# Tuning a minibinder against a ferritin/DPS domain protein

The starting design is a 65-residue minibinder whose second and third helices sit against a ferritin/DPS domain-containing protein from Alphaproteobacteria.

Target: MQYTHNTLSENTRGQSVELLNRHLAAAVDLHAQVKQAHWNVRGSSFSAVHEMFDNAAIEVGTYADLMAERAAALGGTAYGSVHVAAERSFLVPYPLGVAEARQHIFALSQAFSAFGQSAREAIGLSTSHGDPVTADLFTQVTRGMDRQLWLIESHEARS

Starting design: MKEKEKEKLKEELLEFLKEEGVKYFTLEVYNELLDIAKEFQKENGLTFTDEEISQVMMDVQFEYR

Computed backbone of the complex, before any changes:
């Protein structure tokens, strides 16, 4: 870890950095999954769904930046390059040969749900190891994931 | 012909999930299903494309939820 005047203990900072890097890797993966859907979506609601995916990708990129910079501010190193993300992401791989918009929507709803679940758990973990500021960051991220999941799910054909 | 075998694979994967009592479709679970799919192909002398496997996995995830 890098030297810092941050008042959190090195052990607490190390645990937060590990947790932040775990979610950074998944966020880089999620961003790529959303862009994949954004580039390939077609259908009668194309304009709305295409823009929704673009906005979701921007928001995911914002959260990746917040998590990476928090890790750095704690004296850690942010690991968010593509090969690291591919190795470390906890997300299920994006499906191949997706033909219909509803399949993109379903795949992304599952990805956002899985990320949101993990980010929500990270709130408790950050609090329990003594870093409520990182817990607040994960609260912000979780709130954004829940909102994006809601927007994505609202385009499912069954409703 | 290949559609019947894909359906049989899907049923086998769903049975695995049910027998294991899987609650969450994690990456670890996904990788276990891929291993089962590899064995299914070897045992039945089949070669599914990556897209075919991916489609079966999506159908399994959708039906199991």

The binder covers a target loop and the helix that follows it. From binder helix 2, L27 rests on the target's F90, and Y30 on its V92 and P93. From helix 3, E51 lies against the target's L96 and G97, while S54 touches L96 and hydrogen-bonds to its backbone. Further along, M58 meets the target's P95 and Q103, Q61 its F106 and Q110, and F62 its F106. Y24, in a binder loop, reaches the target's Q117.

All structures and outcomes here come from computational prediction rather than measurement, and real binding may differ. Each round applies its mutations to the running best and is compared with it.

## Round 1

E51N/Q55L/M58N is predicted to be strongly deleterious. The variant has no reliable placement on the target, so its contacts cannot be read. Asparagine is shorter and more polar than methionine and may cover the target's P95 poorly, but the other two mutations could also be responsible. The starting design stays.

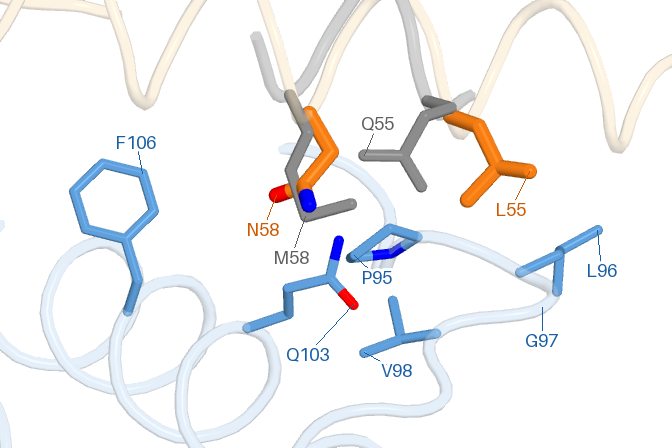
M58N and Q55L near the target's P95, L96, G97 and Q103, with old side chains in gray, new ones in orange and target residues in blue. Here and below, any dashes link polar atoms that lie close in one sampled model; some don't hold up in repeat predictions, and the text doesn't count them.

## Round 2

Y24Q/S54V/R65V is predicted to be very harmful, and is dropped. Again the model cannot dock the binder with confidence. Valine lacks the hydroxyl that S54 can offer the target's L96 backbone, and glutamine removes the ring beside the target's Q117. Either loss might matter.

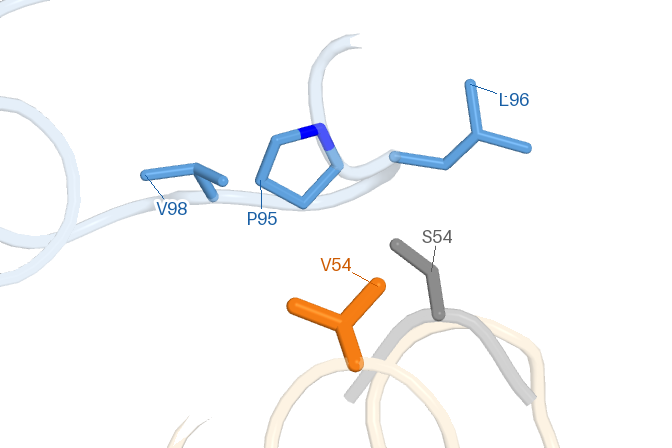
S54V beside the target's P95, L96 and V98.

## Round 3

E11Q/D50E/M58F is predicted to be neutral. Binder position 11 stays out of the interface, and the longer E50 settles against the target's L96. F58 keeps methionine's contacts with the target's P95 and Q103 and adds F106 and A107. An aromatic ring seems to fit here, but the wider contact brings no net gain, and the starting design remains the running best.

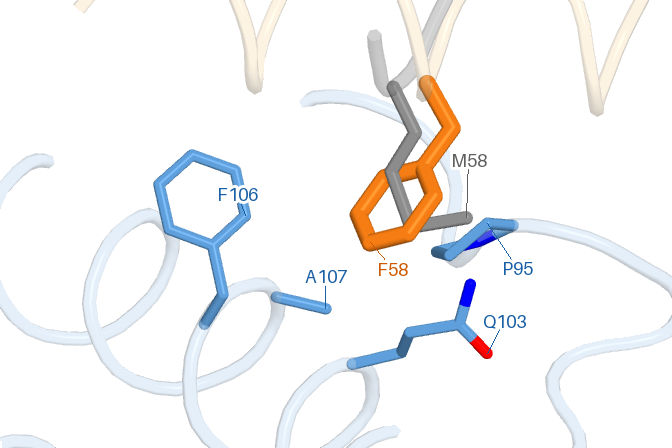
M58F among the target's P95, Q103, F106 and A107.

## Round 4

T26D/L27R/E51K is predicted to be harmless, though no improvement. Where L27 only leaned on the target's F90, R27 forms a salt bridge with its D29, hydrogen-bonds to the backbone of A86, F90 and L91, and lies along F90, L91 and P93. D26 only grazes the target, and the binder's F25 moves onto V92. Meanwhile K51 keeps the target's G97 but loses L96. Gains and losses may cancel, and nothing is carried forward.

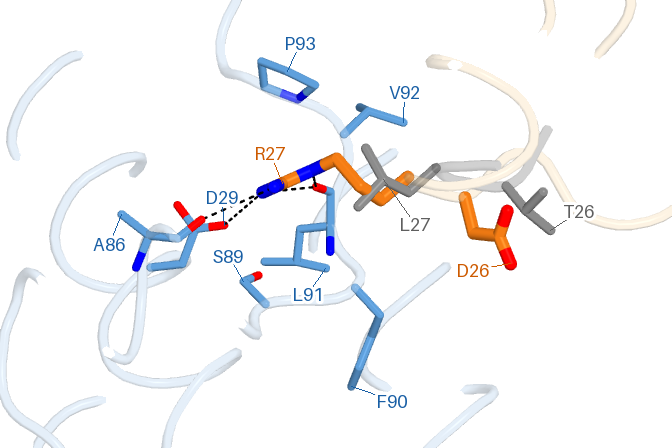
L27R and T26D with the target's D29, A86, F90, L91 and V92.

## Round 5

Y30F/E51R/F62W is predicted to be severely deleterious. No trustworthy complex emerges. The mutations remove a hydroxyl near the target's V92 and P93, reverse a charge by its L96 and enlarge the ring against its F106. Their effects cannot be separated, and all are discarded.

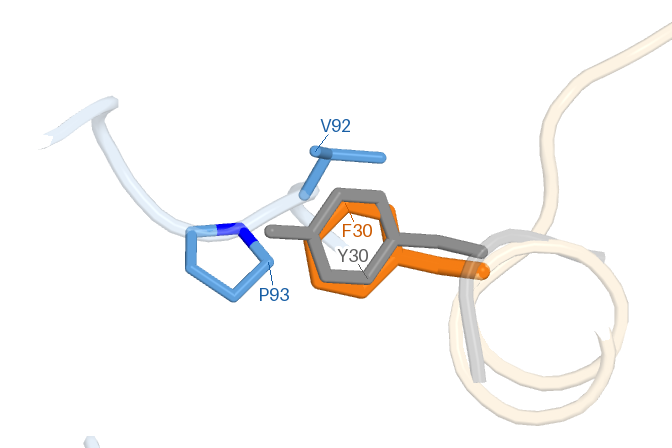
Y30F by the target's V92 and P93, with the variant laid onto the earlier pose.

## Round 6

Y24R/F25E/Y30F is predicted to be very harmful. The binder's position again becomes uncertain. Two aromatic residues in its loop turn into charged ones, which may cost nonpolar packing. Y30F is shared with round 5, making it a suspect without proving the case. The running best is unchanged.

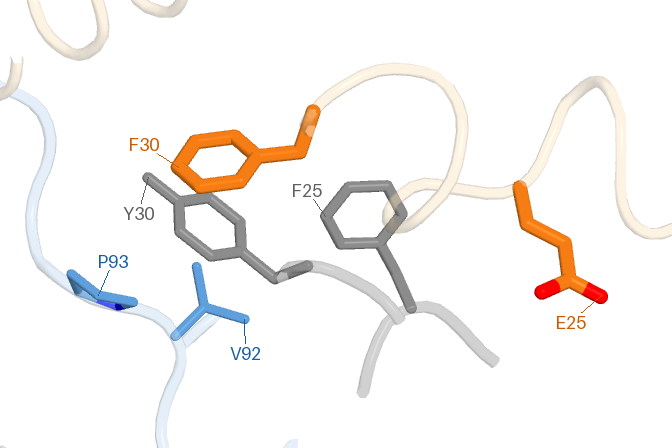
Y30F and F25E near the target's V92 and P93, superimposed on the earlier pose.

## Round 7

For Y30M/S54W/Q61E, the predicted effect is strongly deleterious. With no dependable structure, explanations are tentative: tryptophan may crowd the spot where serine meets the target's L96 backbone, methionine removes the ring over its P93, and glutamate puts a charge beside its F106. None is kept.

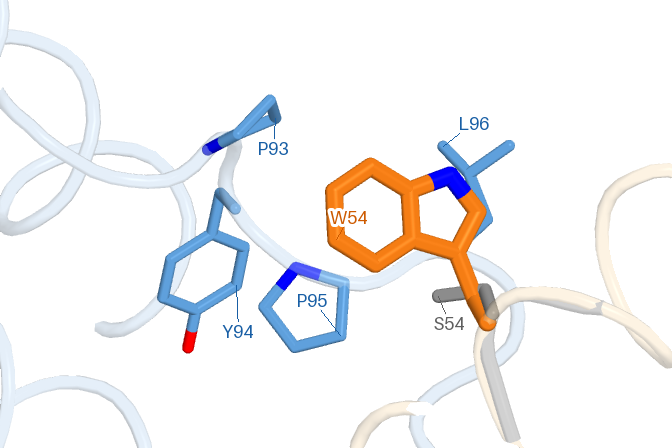
S54W near the target's P93, Y94, P95 and L96, overlaid on the earlier pose.

## Round 8

Q61M/F62M/R65S is predicted to be beneficial. All three sit around the target's F106, at the binder's C-terminal end. M61 keeps that contact while giving up the target's Q110. M62 reaches its R102 and Q103 as well as F106, and S65 rests on the ring that arginine only brushed. Flexible, nonpolar methionines plausibly mould around an aromatic side chain, although the credit belongs to the set. This becomes the running best.

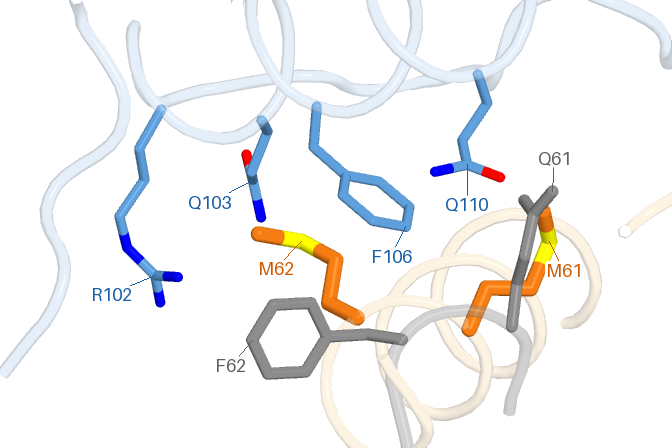
F62M and Q61M with the target's R102, Q103, F106 and Q110.

## Round 9

Q55L/M61E/M62F is predicted to be very harmful. L55 merely skims the target loop. E61 keeps the target's F106 and gains a hydrogen bond to Q110, while F62 retreats from R102 and Q103 to F106 alone. A new hydrogen bond does not guarantee progress: shielding a carboxylate from water beside an aromatic ring may cost more than the bond returns. The methionines stay.

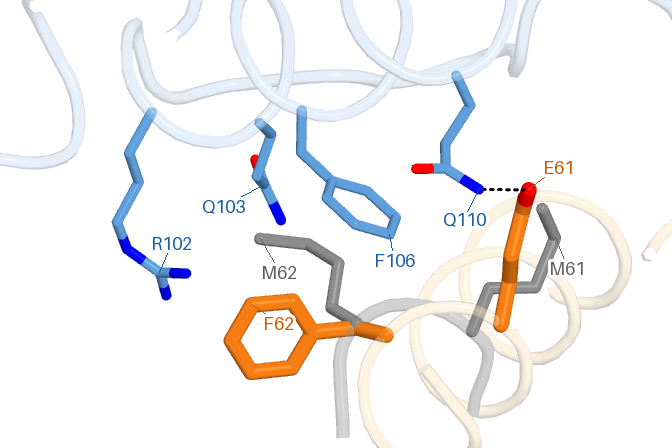
M62F and M61E with the target's R102, Q103, F106 and Q110.

## Round 10

L27K/M62F/S65Q is predicted to be strongly deleterious. K27 hydrogen-bonds to the target's S89 backbone and touches F90 and L91, but forms no salt bridge with D29. Q65 meets the target's F106 as serine did, and F62 again loses R102 and Q103. Phenylalanine has now returned in two poor variants, suggesting that methionine suits position 62 better. The set is dropped.

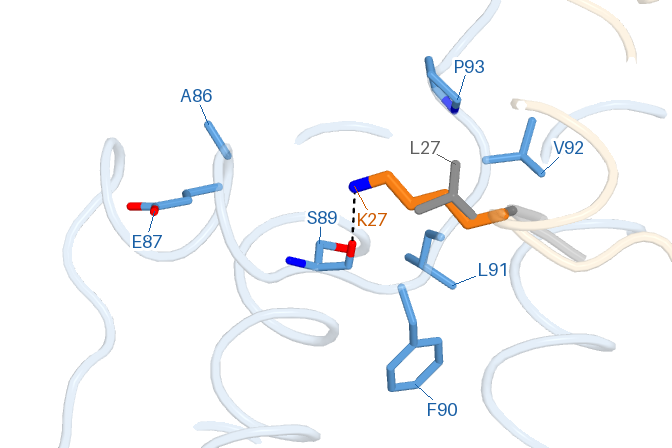
L27K alongside the target's S89, F90 and L91.

## Round 11

L27D/Q55V/M58S is predicted to be highly harmful. M58 covered the target's P95, V98 and Q103, whereas the small S58 hardly reaches P95, and V55 has no lasting contact. The binder's E51 and M62 also lose contacts, so helix 3 seems less well seated. D27 adds a backbone hydrogen bond to the target's F90, and Y24 moves onto its A114 and Q117, without rescuing the variant. The round 8 design stays.

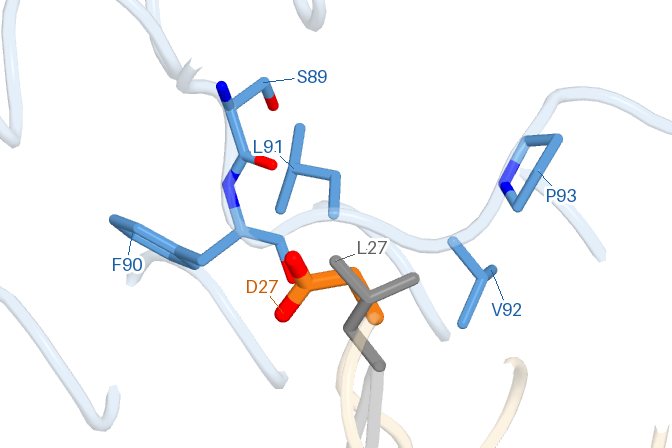
L27D beside the target's S89, F90, L91 and V92.

## Round 12

Y24I/T26D/L27R is predicted to be helpful, and becomes the running best. I24 lies against the target's A114 and Q117, where tyrosine had only grazed Q117. R27 forms the salt bridge with the target's D29, hydrogen-bonds to the backbone of S89, F90 and L91, and leans on F90 and L91. D26 remains peripheral.

In this design the binder's Q55 also hydrogen-bonds to the target's L96 and G97 backbone, and F25 touches Q110. M62 loses R102 and Q103, so those contacts appear dispensable. T26D/L27R was part of a neutral set in round 4; the difference could lie in Y24I, the retained E51 or the round 8 mutations.

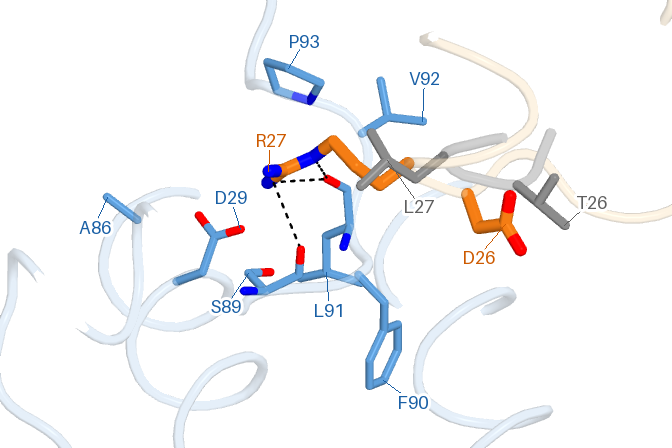
L27R and T26D with the target's D29, S89, F90, L91 and V92.

## Round 13

F25L/R27W/E51Y is predicted to be strongly deleterious. W27 covers the target's F90 and P93 but loses arginine's salt bridge and hydrogen bonds. L25 loosens the contact with the target's Q110, while Y51 touches the same residues as glutamate. Nonpolar bulk at position 27 seems a poor exchange for a polar network, and the set is discarded.

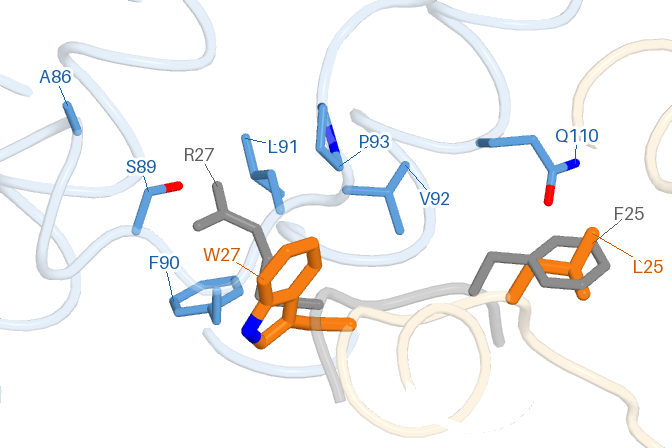
R27W and F25L with the target's F90, V92, P93 and Q110.

## Round 14

R27N/S54M/S65M is predicted to be very harmful. N27 keeps its packing and backbone hydrogen bond with the target's F90, but is uncharged and no longer reaches D29. M54 adds the target's P95 while losing the hydrogen bond to L96, and the neighbouring Q55 loses its backbone bonds too. M65 extends to the target's Q110. The extra packing apparently cannot replace the polar contacts, so the running best stands.

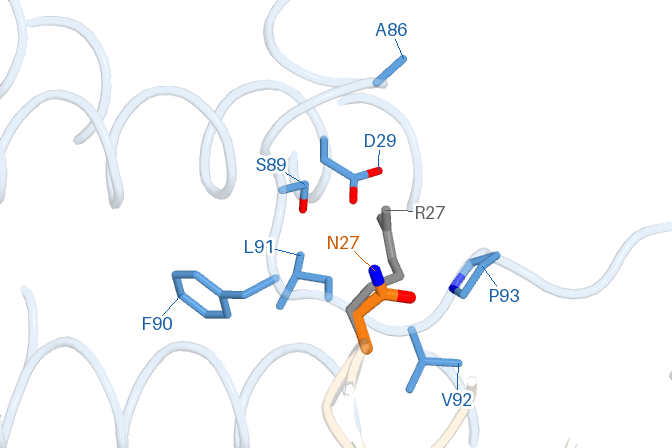
R27N with the target's D29, S89, F90 and L91.

## Round 15

The aromatic set R27F/D50F/Q55Y is predicted to be severely deleterious. F27 rests on the target's F90 and P93, and F50 on its L96. However, the salt bridge to D29 disappears, and Y55 only brushes the target's Q103 in place of bonding to the L96 and G97 backbone. Both ends of the target loop lose polar partners, which may explain the result. Nothing is retained.

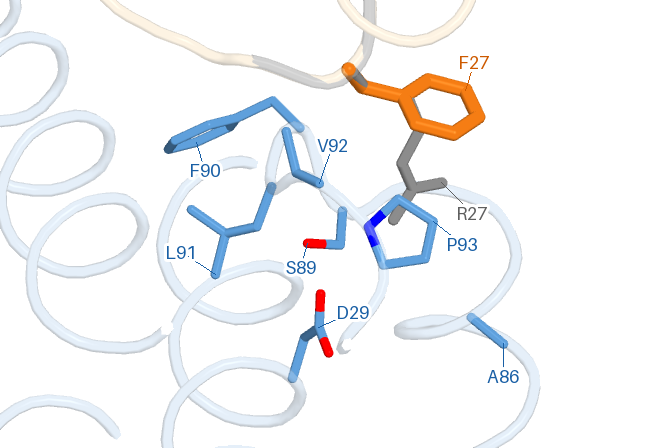
R27F with the target's D29, F90, L91 and P93.

## Round 16

Y30F/D50E/S54A is predicted to be harmful, though less so than the preceding round. F30 still covers the target's V92 and P93, and E50 stays marginal. A54 touches the target's L96 without hydrogen-bonding to it, and Q55 again loses its bonds. This points toward the serine hydroxyl, although Y30F could contribute in a way the contacts do not show. The mutations are dropped.

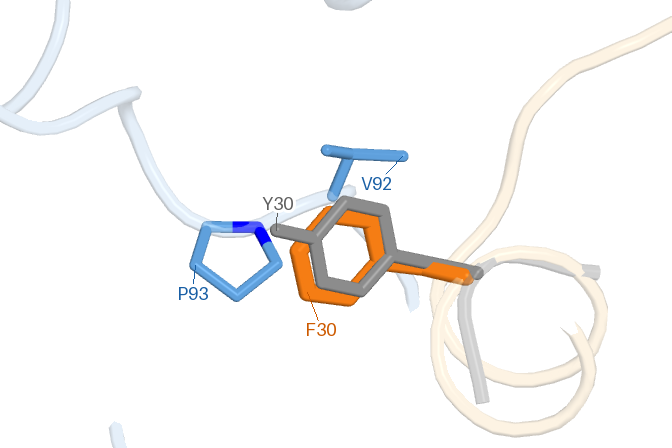
Y30F against the target's V92 and P93.

## Round 17

R27K/I36L/M62Q is predicted to be strongly deleterious. K27 keeps the positive charge, yet bonds to the target's A86 and E87 backbone and misses D29. Arginine's broad guanidinium group may bridge partners that lysine's single amine cannot. L36 is outside the interface, and Q62 offers the target's F106 a more polar neighbour. The binder's M61 gains contacts, but F25 and Q55 lose some. The running best is unchanged.

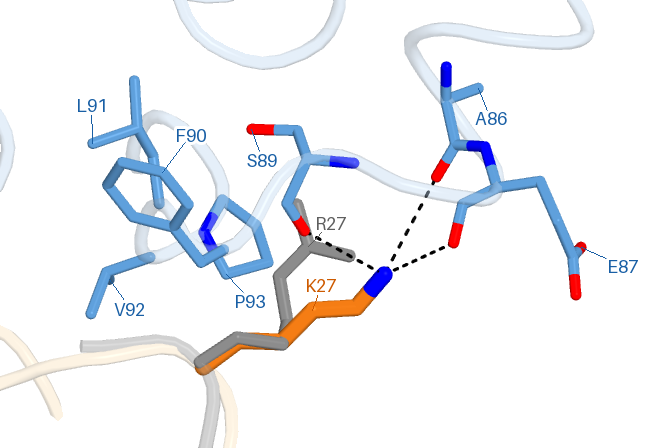
R27K near the target's A86, E87, F90 and L91.

## Round 18

I24L/S54M/Q55W is predicted to be plainly harmful. Packing broadens: L24 adds the target's S113, M54 adds P95, and W55 lies over G97, V98 and Q103. Yet positions 54 and 55 both give up their hydrogen bonds to the target backbone. With R27 unmutated, this further suggests that these polar contacts matter. The set is not kept.

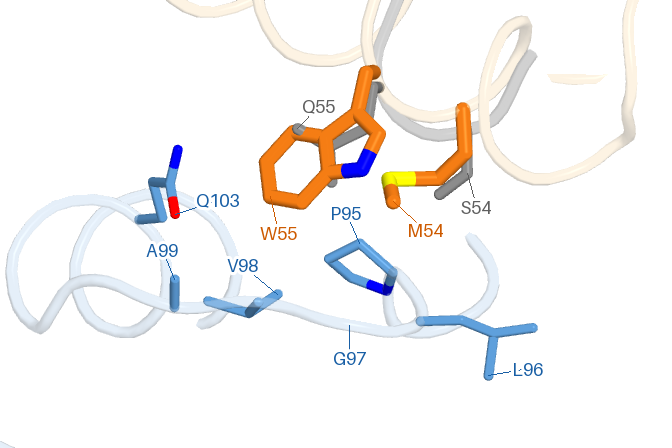
Q55W and S54M with the target's P95, L96, G97, V98 and Q103.

## Round 19

D26E/Y30K/M61E is predicted to be very harmful, and is discarded. The model gives no convincing arrangement of the complex. Lysine replaces the ring over the target's V92 and P93, and glutamate replaces methionine beside its F106. Charges probably suit these nonpolar patches badly, though no mutation is tested alone.

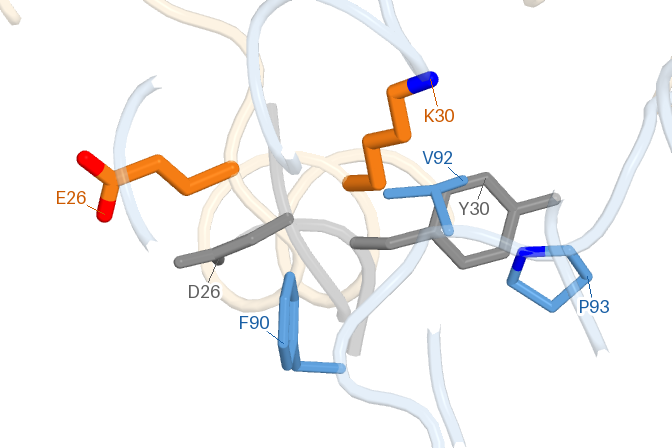
Y30K and D26E near the target's F90, V92 and P93, placed on the earlier pose.

## The resulting design

The best design overall comes from round 12 and carries Y24I/T26D/L27R/Q61M/F62M/R65S. It is predicted to be far better than the start, with a confidently modelled interface.

Final design: MKEKEKEKLKEELLEFLKEEGVKIFDREVYNELLDIAKEFQKENGLTFTDEEISQVMMDVMMEYS

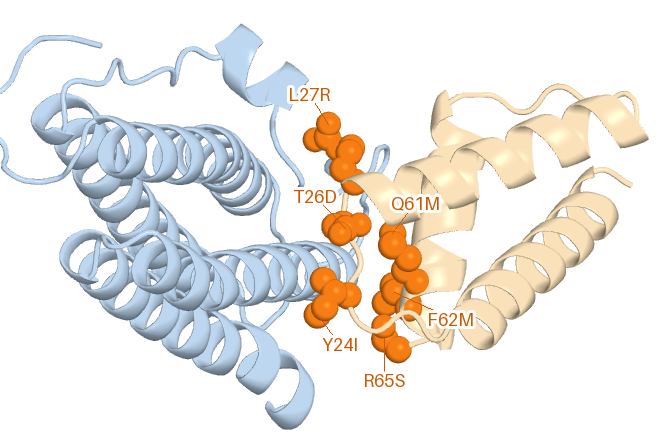
The final complex, with the target in pale blue, the binder in pale orange and side chains that differ from the start as orange spheres.

## What this target wants from a binder

Because mutations always came in groups, these preferences are inferences. Along the target loop, the predictions favor polar anchors with packing between them. Arginine at binder position 27 pairs with the target's D29 and the loop backbone, and every set that replaces it fares much worse, even with lysine. At the other end, S54 and Q55 hydrogen-bond to the target's L96 and G97 backbone, with E51 alongside. Between them, Y30 covers the target's V92 and P93, and no set that changes it does well.

Along the target helix, the predictions favor mostly nonpolar side chains. Binder I24 meets the target's A114 and Q117, and F25 its Q110. M58 spans the target's P95 and F106; phenylalanine appears tolerated there, while small polar residues occur only in poor variants. M61 and M62, with the small S65, surround the target's F106.

The predictions argue against glutamate at binder position 61, an aromatic ring or glutamine in place of M62, and, above all, trading the polar contacts of R27, S54 and Q55 for extra bulk.